Side-chain replacements in a minibinder against EutQ

An exposed β-strand poses an awkward chemical problem: its backbone needs hydrogen-bond partners, while the greasy and charged side chains around it each need suitable neighbours. The target here, the ethanolamine utilization protein EutQ from Alphaproteobacteria, offered such a strand to a 74-residue minibinder. All structures, and all calls on whether binding rose, fell or held, came from computation rather than measurement.

Target sequence: MRAVEHFPYRDLPLIRCEVPGGATRIARVVNASNSRHMGGGIEMAENVRYQWTTLYDEILFIHKGSMLVRTQGRELELGPGDILWLPEGAELDYDFTGRACEYFYALHPFDWAAKHGMKEP

Starting binder: GNTVTMDLDPKELKEFKKNPKKLMKKYVKKHYKDKEKAKELLEGISGMPKKYQVRIFIYNDEKGNLRYYVIVQF

Modelled complex:
């Protein structure tokens, strides 16, 4: 039987990625070590903009701050309390220019990276 | 795993998207001063898998020029 685990916010194992002018941080607390289906955690971003195509289904919940997402010819502004649904294959432009944002995410499958020949601890 | 980080202008980004391995090798040869590290990266790029992670961060430099900070992990 797999353990029920608590990840206190103040103790999140954040991994930082610094880029010119900004940074992202992510705590992938639900992952291959403790899950059979979902991945999940908290991501934070400040003064960055980047493009990504999902290799998984994902749901986001905005906890703090705001972000812009450009996709499918639309521009979406997200703030606290908003939910974003991202089906596999979604092409996204994440824009945190001049702002900071923190959001919960959950995705499926947890092992998307391995299934695509990539490495993810 | 291997990581290649590149800071590109719009023309170089277009080249990267057209032929990722070619631009990566060109960039490593031109910009990495450590010959041993460069050799390791070039060998890694030659053998890199079809699927790998690419993050493209977009920013403006101090002069306002559009730049792309590209991180490739494989």

Each round made replacements in the reference, meaning the best binder so far, and was compared with it. Replaced residues always belong to the binder.

1. Consider I56E/F57V, in the binder's second strand. I56 made a backbone hydrogen bond to target Q51, and F57 lay against target V19, V48 and Y50. The pair was predicted to worsen binding greatly, and no reliable pose emerged. Lost nonpolar bulk or the new charge could have been responsible, but this round could not separate them.

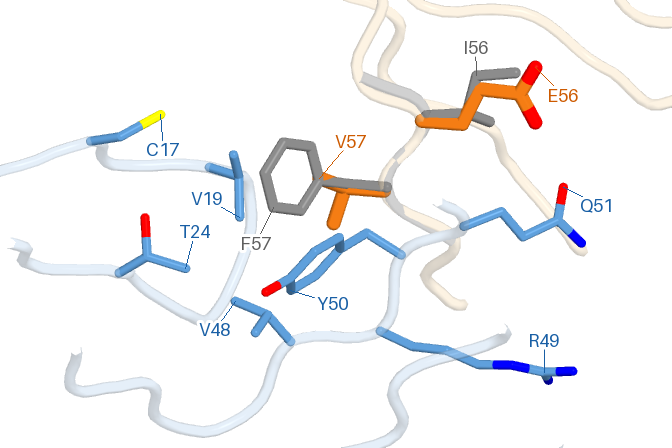
I56E/F57V overlaid on the reference pose near target V19, V48, Y50 and Q51, with old side chains gray, new ones orange and target residues blue. Dashes in these pictures mark polar contacts in a single prediction; the text counts only contacts that most of the models share.

2. S46K/Q53A changed a third-helix serine with no steady target contact and a loop glutamine resting on target W52. The variant's predicted affinity rose above the reference, and both replacements were kept. K46 made no lasting contact either, but A53 met target P121 and F57 gained target T24. A smaller residue at 53 may have let the binder settle closer, though neither replacement was tested alone.

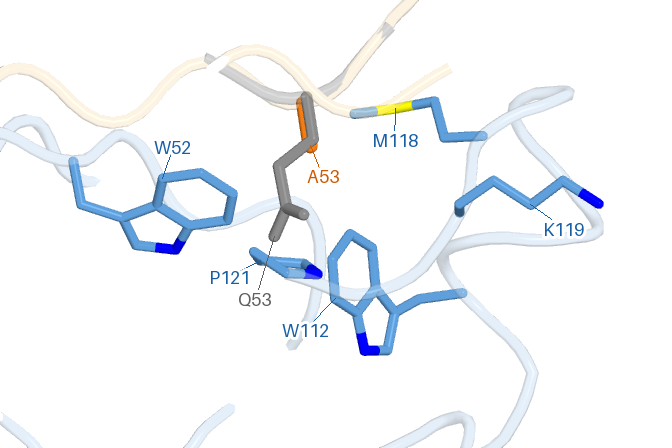
Q53A with target W52, M118 and P121.

3. It was G1K/V54A that came next, at loop positions that only grazed target K119 and W52, respectively. Predicted binding improved, and this became the reference. K1 lay against target K119, while A54 just brushed target Q51 and W52. Binder P49, Y52 and A53 gained contacts with target G117, M118 and W52, respectively. The loop seemed to fit more snugly, with the credit belonging to the pair.

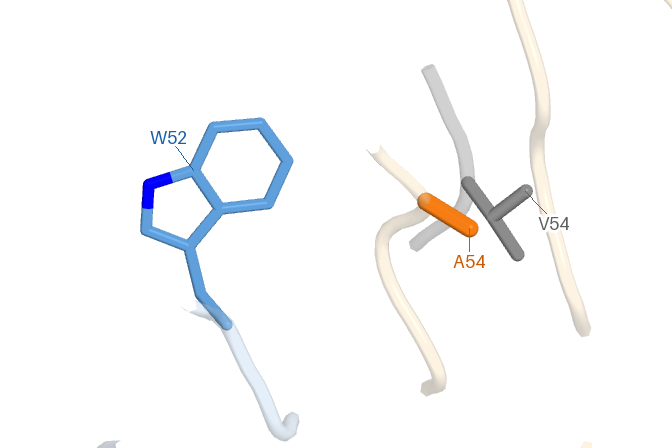
V54A beside target W52.

4. F57D replaced the ring that now touched target V19, T24, V48 and Y50. The computed verdict was a large loss. The binder adopted another pose, where D57 formed a salt bridge with target R28. A carboxylate is costly to bury among mostly nonpolar groups, which probably made the original arrangement unfavorable.

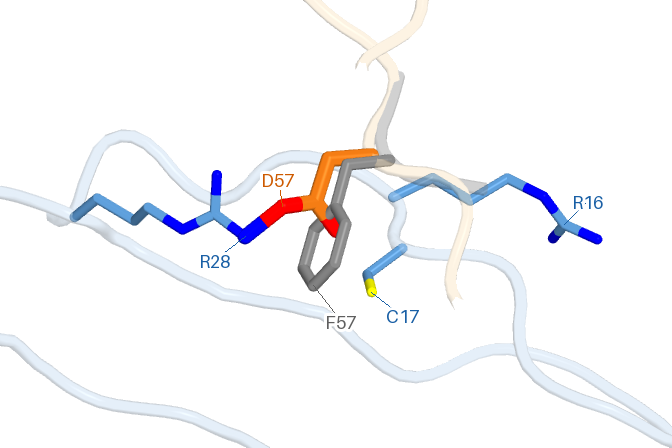
F57D near target R16, C17 and R28, with the reference overlaid on the variant's pose.

5. F57K put the opposite charge in place of the same ring. Swapping it in left a far weaker predicted binder, with no dependable pose. Since both charges had failed, the patch around target V19 and Y50 apparently needed a nonpolar partner, and lysine's flexible hydrocarbon stem was not enough.

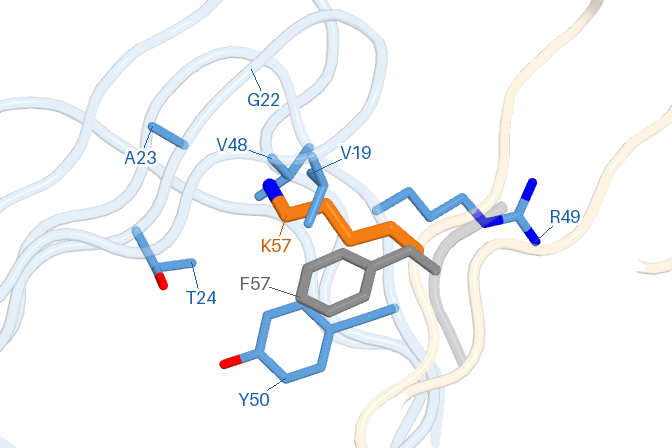
F57K overlaid on the reference pose near target V19, T24, V48 and Y50.

6. Take K1R/F57W, which altered the lysine against target K119 and enlarged the ring on that patch. Modelled binding worsened sharply. In a different pose, R1 formed a salt bridge with target E91, and W57 lay against target I15, C17, R28 and W112. The indole may have been too large for the original spot, although K1R clouded that reading.

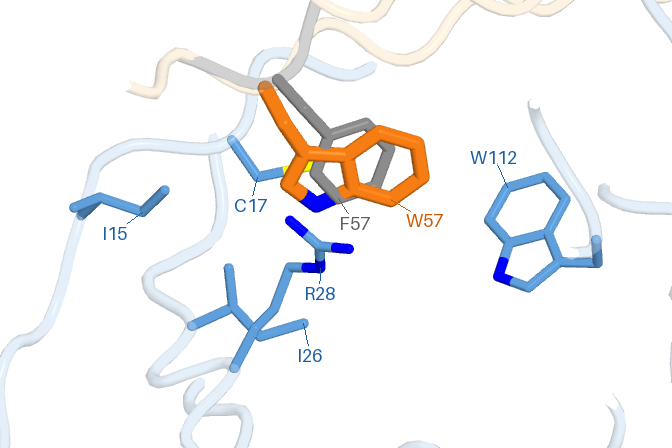
F57W near target I15, C17, R28 and W112, with the reference overlaid on the variant's pose.

7. K17Q/K51F removed two binder lysines: K17 in the first helix lightly touched target Q51, and K51 in the loop lightly touched target H116. The variant's predicted affinity sank far below the reference. The pose changed, and neither new residue held a target contact. Such faint original contacts did not explain so large a drop.

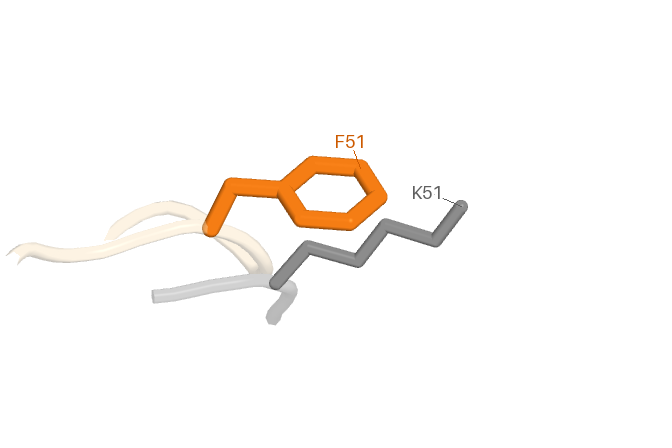
K51F, with the reference overlaid on the variant's pose and no target residue close enough to draw.

8. Next came L13A, at a first-helix position with no steady contact with the target. Binding was predicted to improve, and the replacement was carried forward. A13 also stayed clear, but binder K17 gained a hydrogen bond to target Q51, and binder R55 a salt bridge to target E43. Meanwhile R55 lost target P121, and binder Q73 lost a backbone hydrogen bond to target K119. The benefit was presumably indirect, perhaps through a small adjustment of the helix.

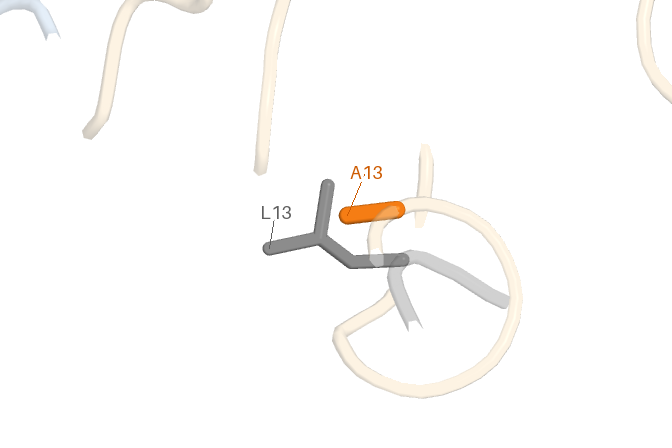
L13A, with no target residue close enough to draw.

9. A53V/I56H changed the alanine against target W52 and M118 and the isoleucine whose backbone bonded to target Q51. The predicted verdict was a heavy loss. No convincing pose was found. Valine might have crowded the loop, or histidine might have supported the strand less well than isoleucine.

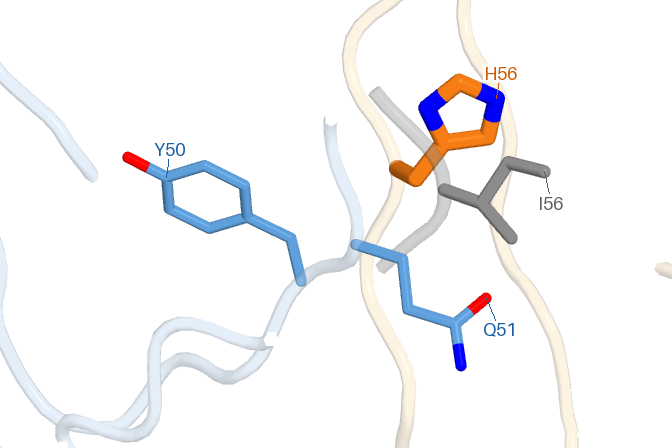
I56H overlaid on the reference pose beside target Y50 and Q51.

10. P49Y replaced the loop proline resting on target G117. The swap left the binder weaker by prediction. Y49 reached both H116 and G117 on the target, so wider contact did not mean a better design. Proline restricts its backbone, and that stiffness may have mattered more than extra surface.

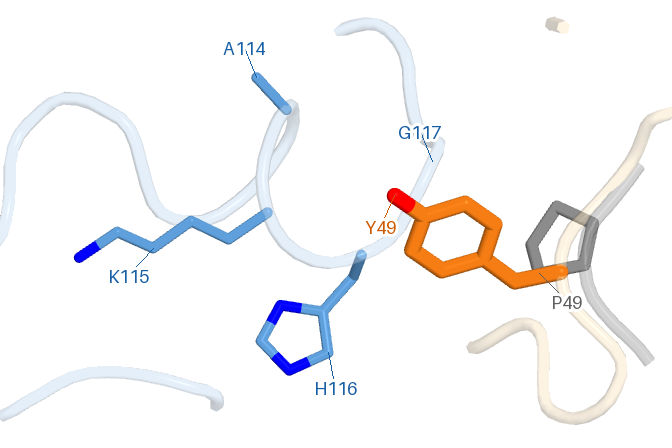
P49Y with target H116 and G117.

11. Consider P49K/R55L, which removed that proline along with the loop arginine that paired with target E43 and leaned on target Y50 and W52. Predicted binding worsened. The binder docked differently, with K49 making no steady contact and L55 touching target C17, V19, Y50 and W52. Leucine could not replace the salt bridge, though losing proline may also have hurt.

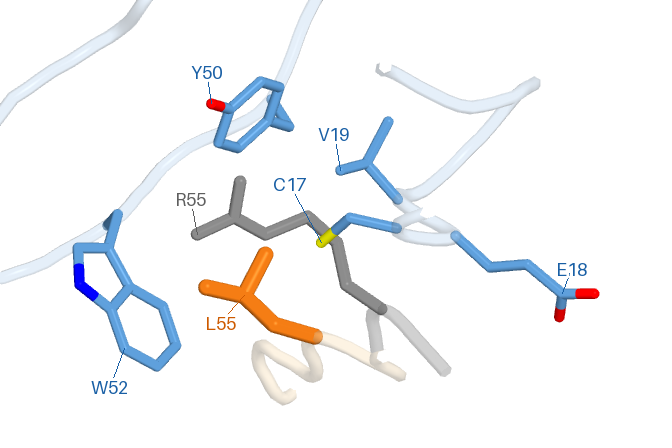
R55L near target C17, V19, Y50 and W52, with the reference overlaid on the variant's pose.

12. F57G stripped away the side chain that covered target V19, T24, V48 and Y50. This variant's computed affinity fell far below the reference, and the binder could not be placed reliably. No charge had been added, so the ring itself seemed important, although glycine could also have loosened the strand.

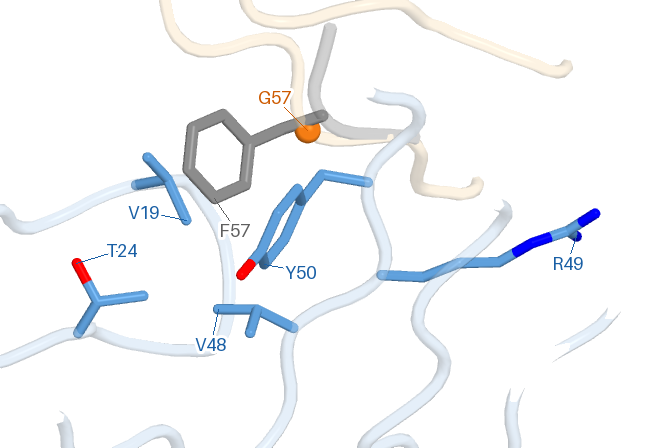
F57G overlaid on the reference pose near target V19, T24, V48 and Y50.

13. It was then the turn of A53L/Y69V. A53 touched target W52 and M118, while Y69, in the third strand, covered target V19 and P20. Predicted binding became much worse, with no trustworthy pose. Crowding at 53 would fit round 9, but removing the tyrosine ring was an equally plausible cause.

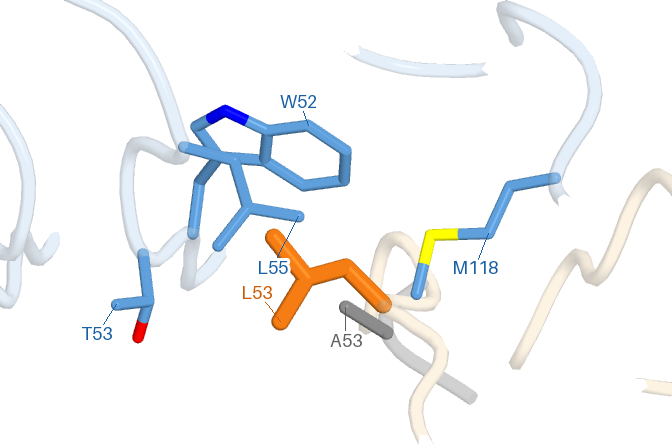
A53L with target W52, L55 and M118.

14. A54G/F57L changed an alanine that skimmed target Q51 and W52, plus the phenylalanine on the V19 patch. The modelled verdict was a large loss. The binder moved, leaving G54 in faint contact with target E18, V19, P20 and W52, and L57 against target I15, C17 and R28. Being nonpolar may not have sufficed at 57, though glycine's flexibility was a second suspect.

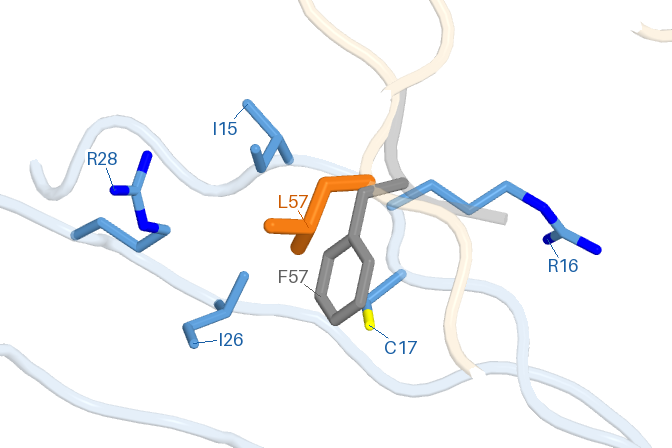
F57L near target I15, C17 and R28, with the reference overlaid on the variant's pose.

15. I56E, now alone, replaced the residue whose backbone bonded to target Q51. Swapping it in gave a much weaker predicted binder. E56 only brushed target R49, Y50 and Q51, and the backbone bond was gone. Binder K1 also lost target K119, and binder K17 its hydrogen bond to target Q51. Branched, nonpolar isoleucine favors strands and probably held the backbone in position. This also meant that round 1 could not be blamed on F57V alone.

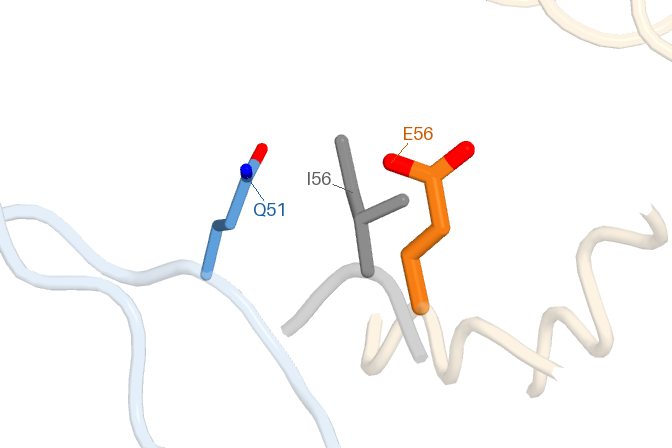
I56E beside target Q51.

16. Take R55L/F74A, which removed the arginine engaging target E43, Y50 and W52 and a terminal ring just touching target K119. The pair was expected to worsen binding severely. In an altered pose, L55 met target C17, Y50 and W52, while A74 had no steady partner. As in round 11, the missing salt bridge was a likely contributor, but R55L was never isolated.

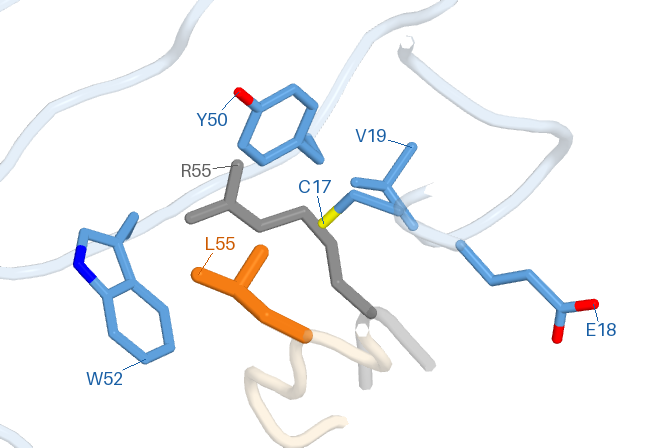
R55L near target C17, Y50 and W52, with the reference overlaid on the variant's pose.

17. K1G/I58E removed the lysine against target K119 and a second-strand isoleucine that touched target R49 and Q51 and made a backbone bond to R49. The variant's predicted affinity dropped below the reference. The binder repositioned, and G1 held no contact. E58 formed a backbone bond and a salt bridge with target R16, but sat near the like charge of target E18. The new pairing apparently failed to repay what was lost.

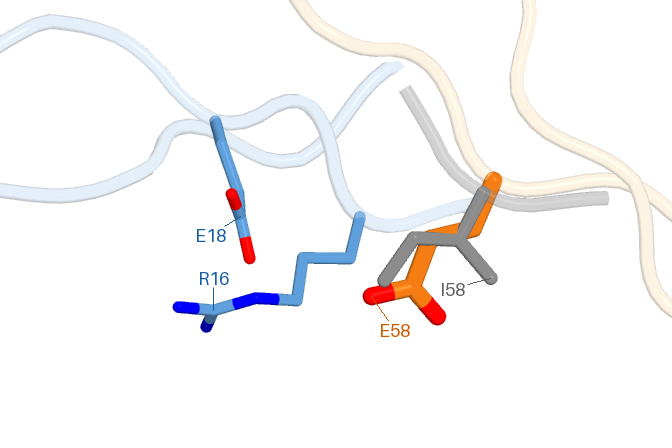
I58E near target R16 and E18, with the reference overlaid on the variant's pose.

18. With I58L/F74Y, the changes fell on that same isoleucine and on the ring grazing target K119. Predicted binding held about level, and the reference stayed. L58 kept the backbone bond and both side-chain neighbours, and Y74 still grazed K119, although the pose shifted and F57 lost target T24. Similar size and chemistry probably explained the tolerance.

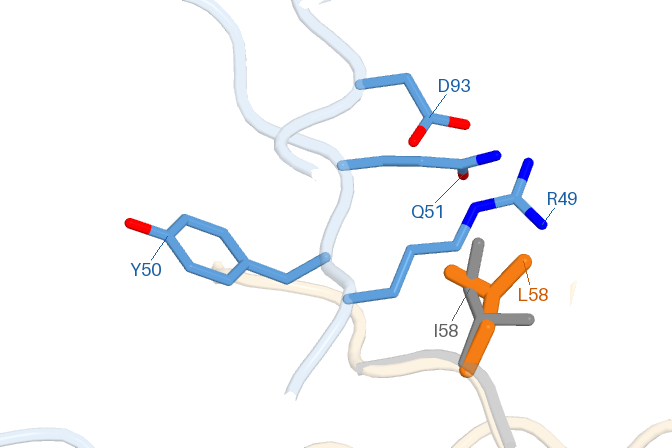
I58L with target R49, Y50, Q51 and D93.

19. F57L/Q73R replaced the ring on target V19, T24, V48 and Y50 and a third-strand glutamine resting on target P121. The computed verdict was a steep loss, without a credible pose. Leucine at 57 had now fared badly with two different partners, which suggested, without proving, that the patch preferred a flat ring.

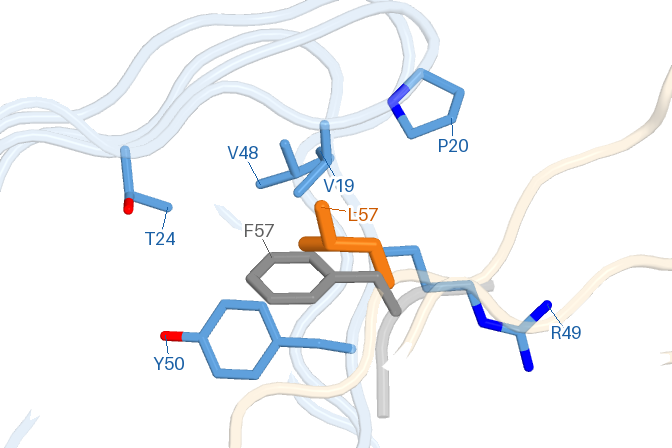
F57L overlaid on the reference pose near target V19, T24, V48 and Y50.

The best design overall came from round 8 and carried G1K/L13A/S46K/Q53A/V54A. It was predicted to bind far better than the starting design, with a confidently modelled interface.

Final binder: KNTVTMDLDPKEAKEFKKNPKKLMKKYVKKHYKDKEKAKELLEGIKGMPKKYAARIFIYNDEKGNLRYYVIVQF

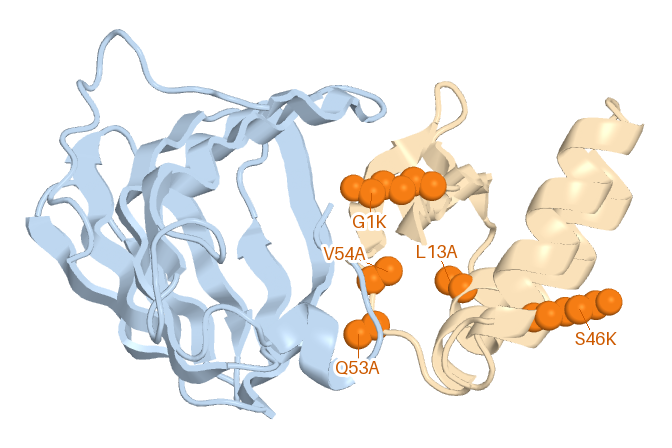
The final complex, with the target pale blue, the binder pale orange and side chains differing from the start as orange spheres.

The predictions favored a binder strand paired with target R49 and Q51, with isoleucine at binder position 56 and isoleucine or leucine at 58. Above all they favored phenylalanine at 57, covering target V19, T24, V48 and Y50. Binder Y59 and Y69 extended that cover around target P20, though neither was tested alone.

In the preceding loop, they favored proline at 49 and, on evidence from paired replacements, alanines at 53 and 54 and an arginine at 55 to reach target E43. Binder K1, Y52 and Q73 met the target's C-terminal tail, while alanine at 13, away from the interface, came with a hydrogen bond from binder K17 to target Q51.

The things to avoid, by these predictions, were charge or glycine at 57, glutamate at 56, and probably bulk at 53. New salt bridges or wider contacts were no sign of progress when the binder had to leave its pose to make them.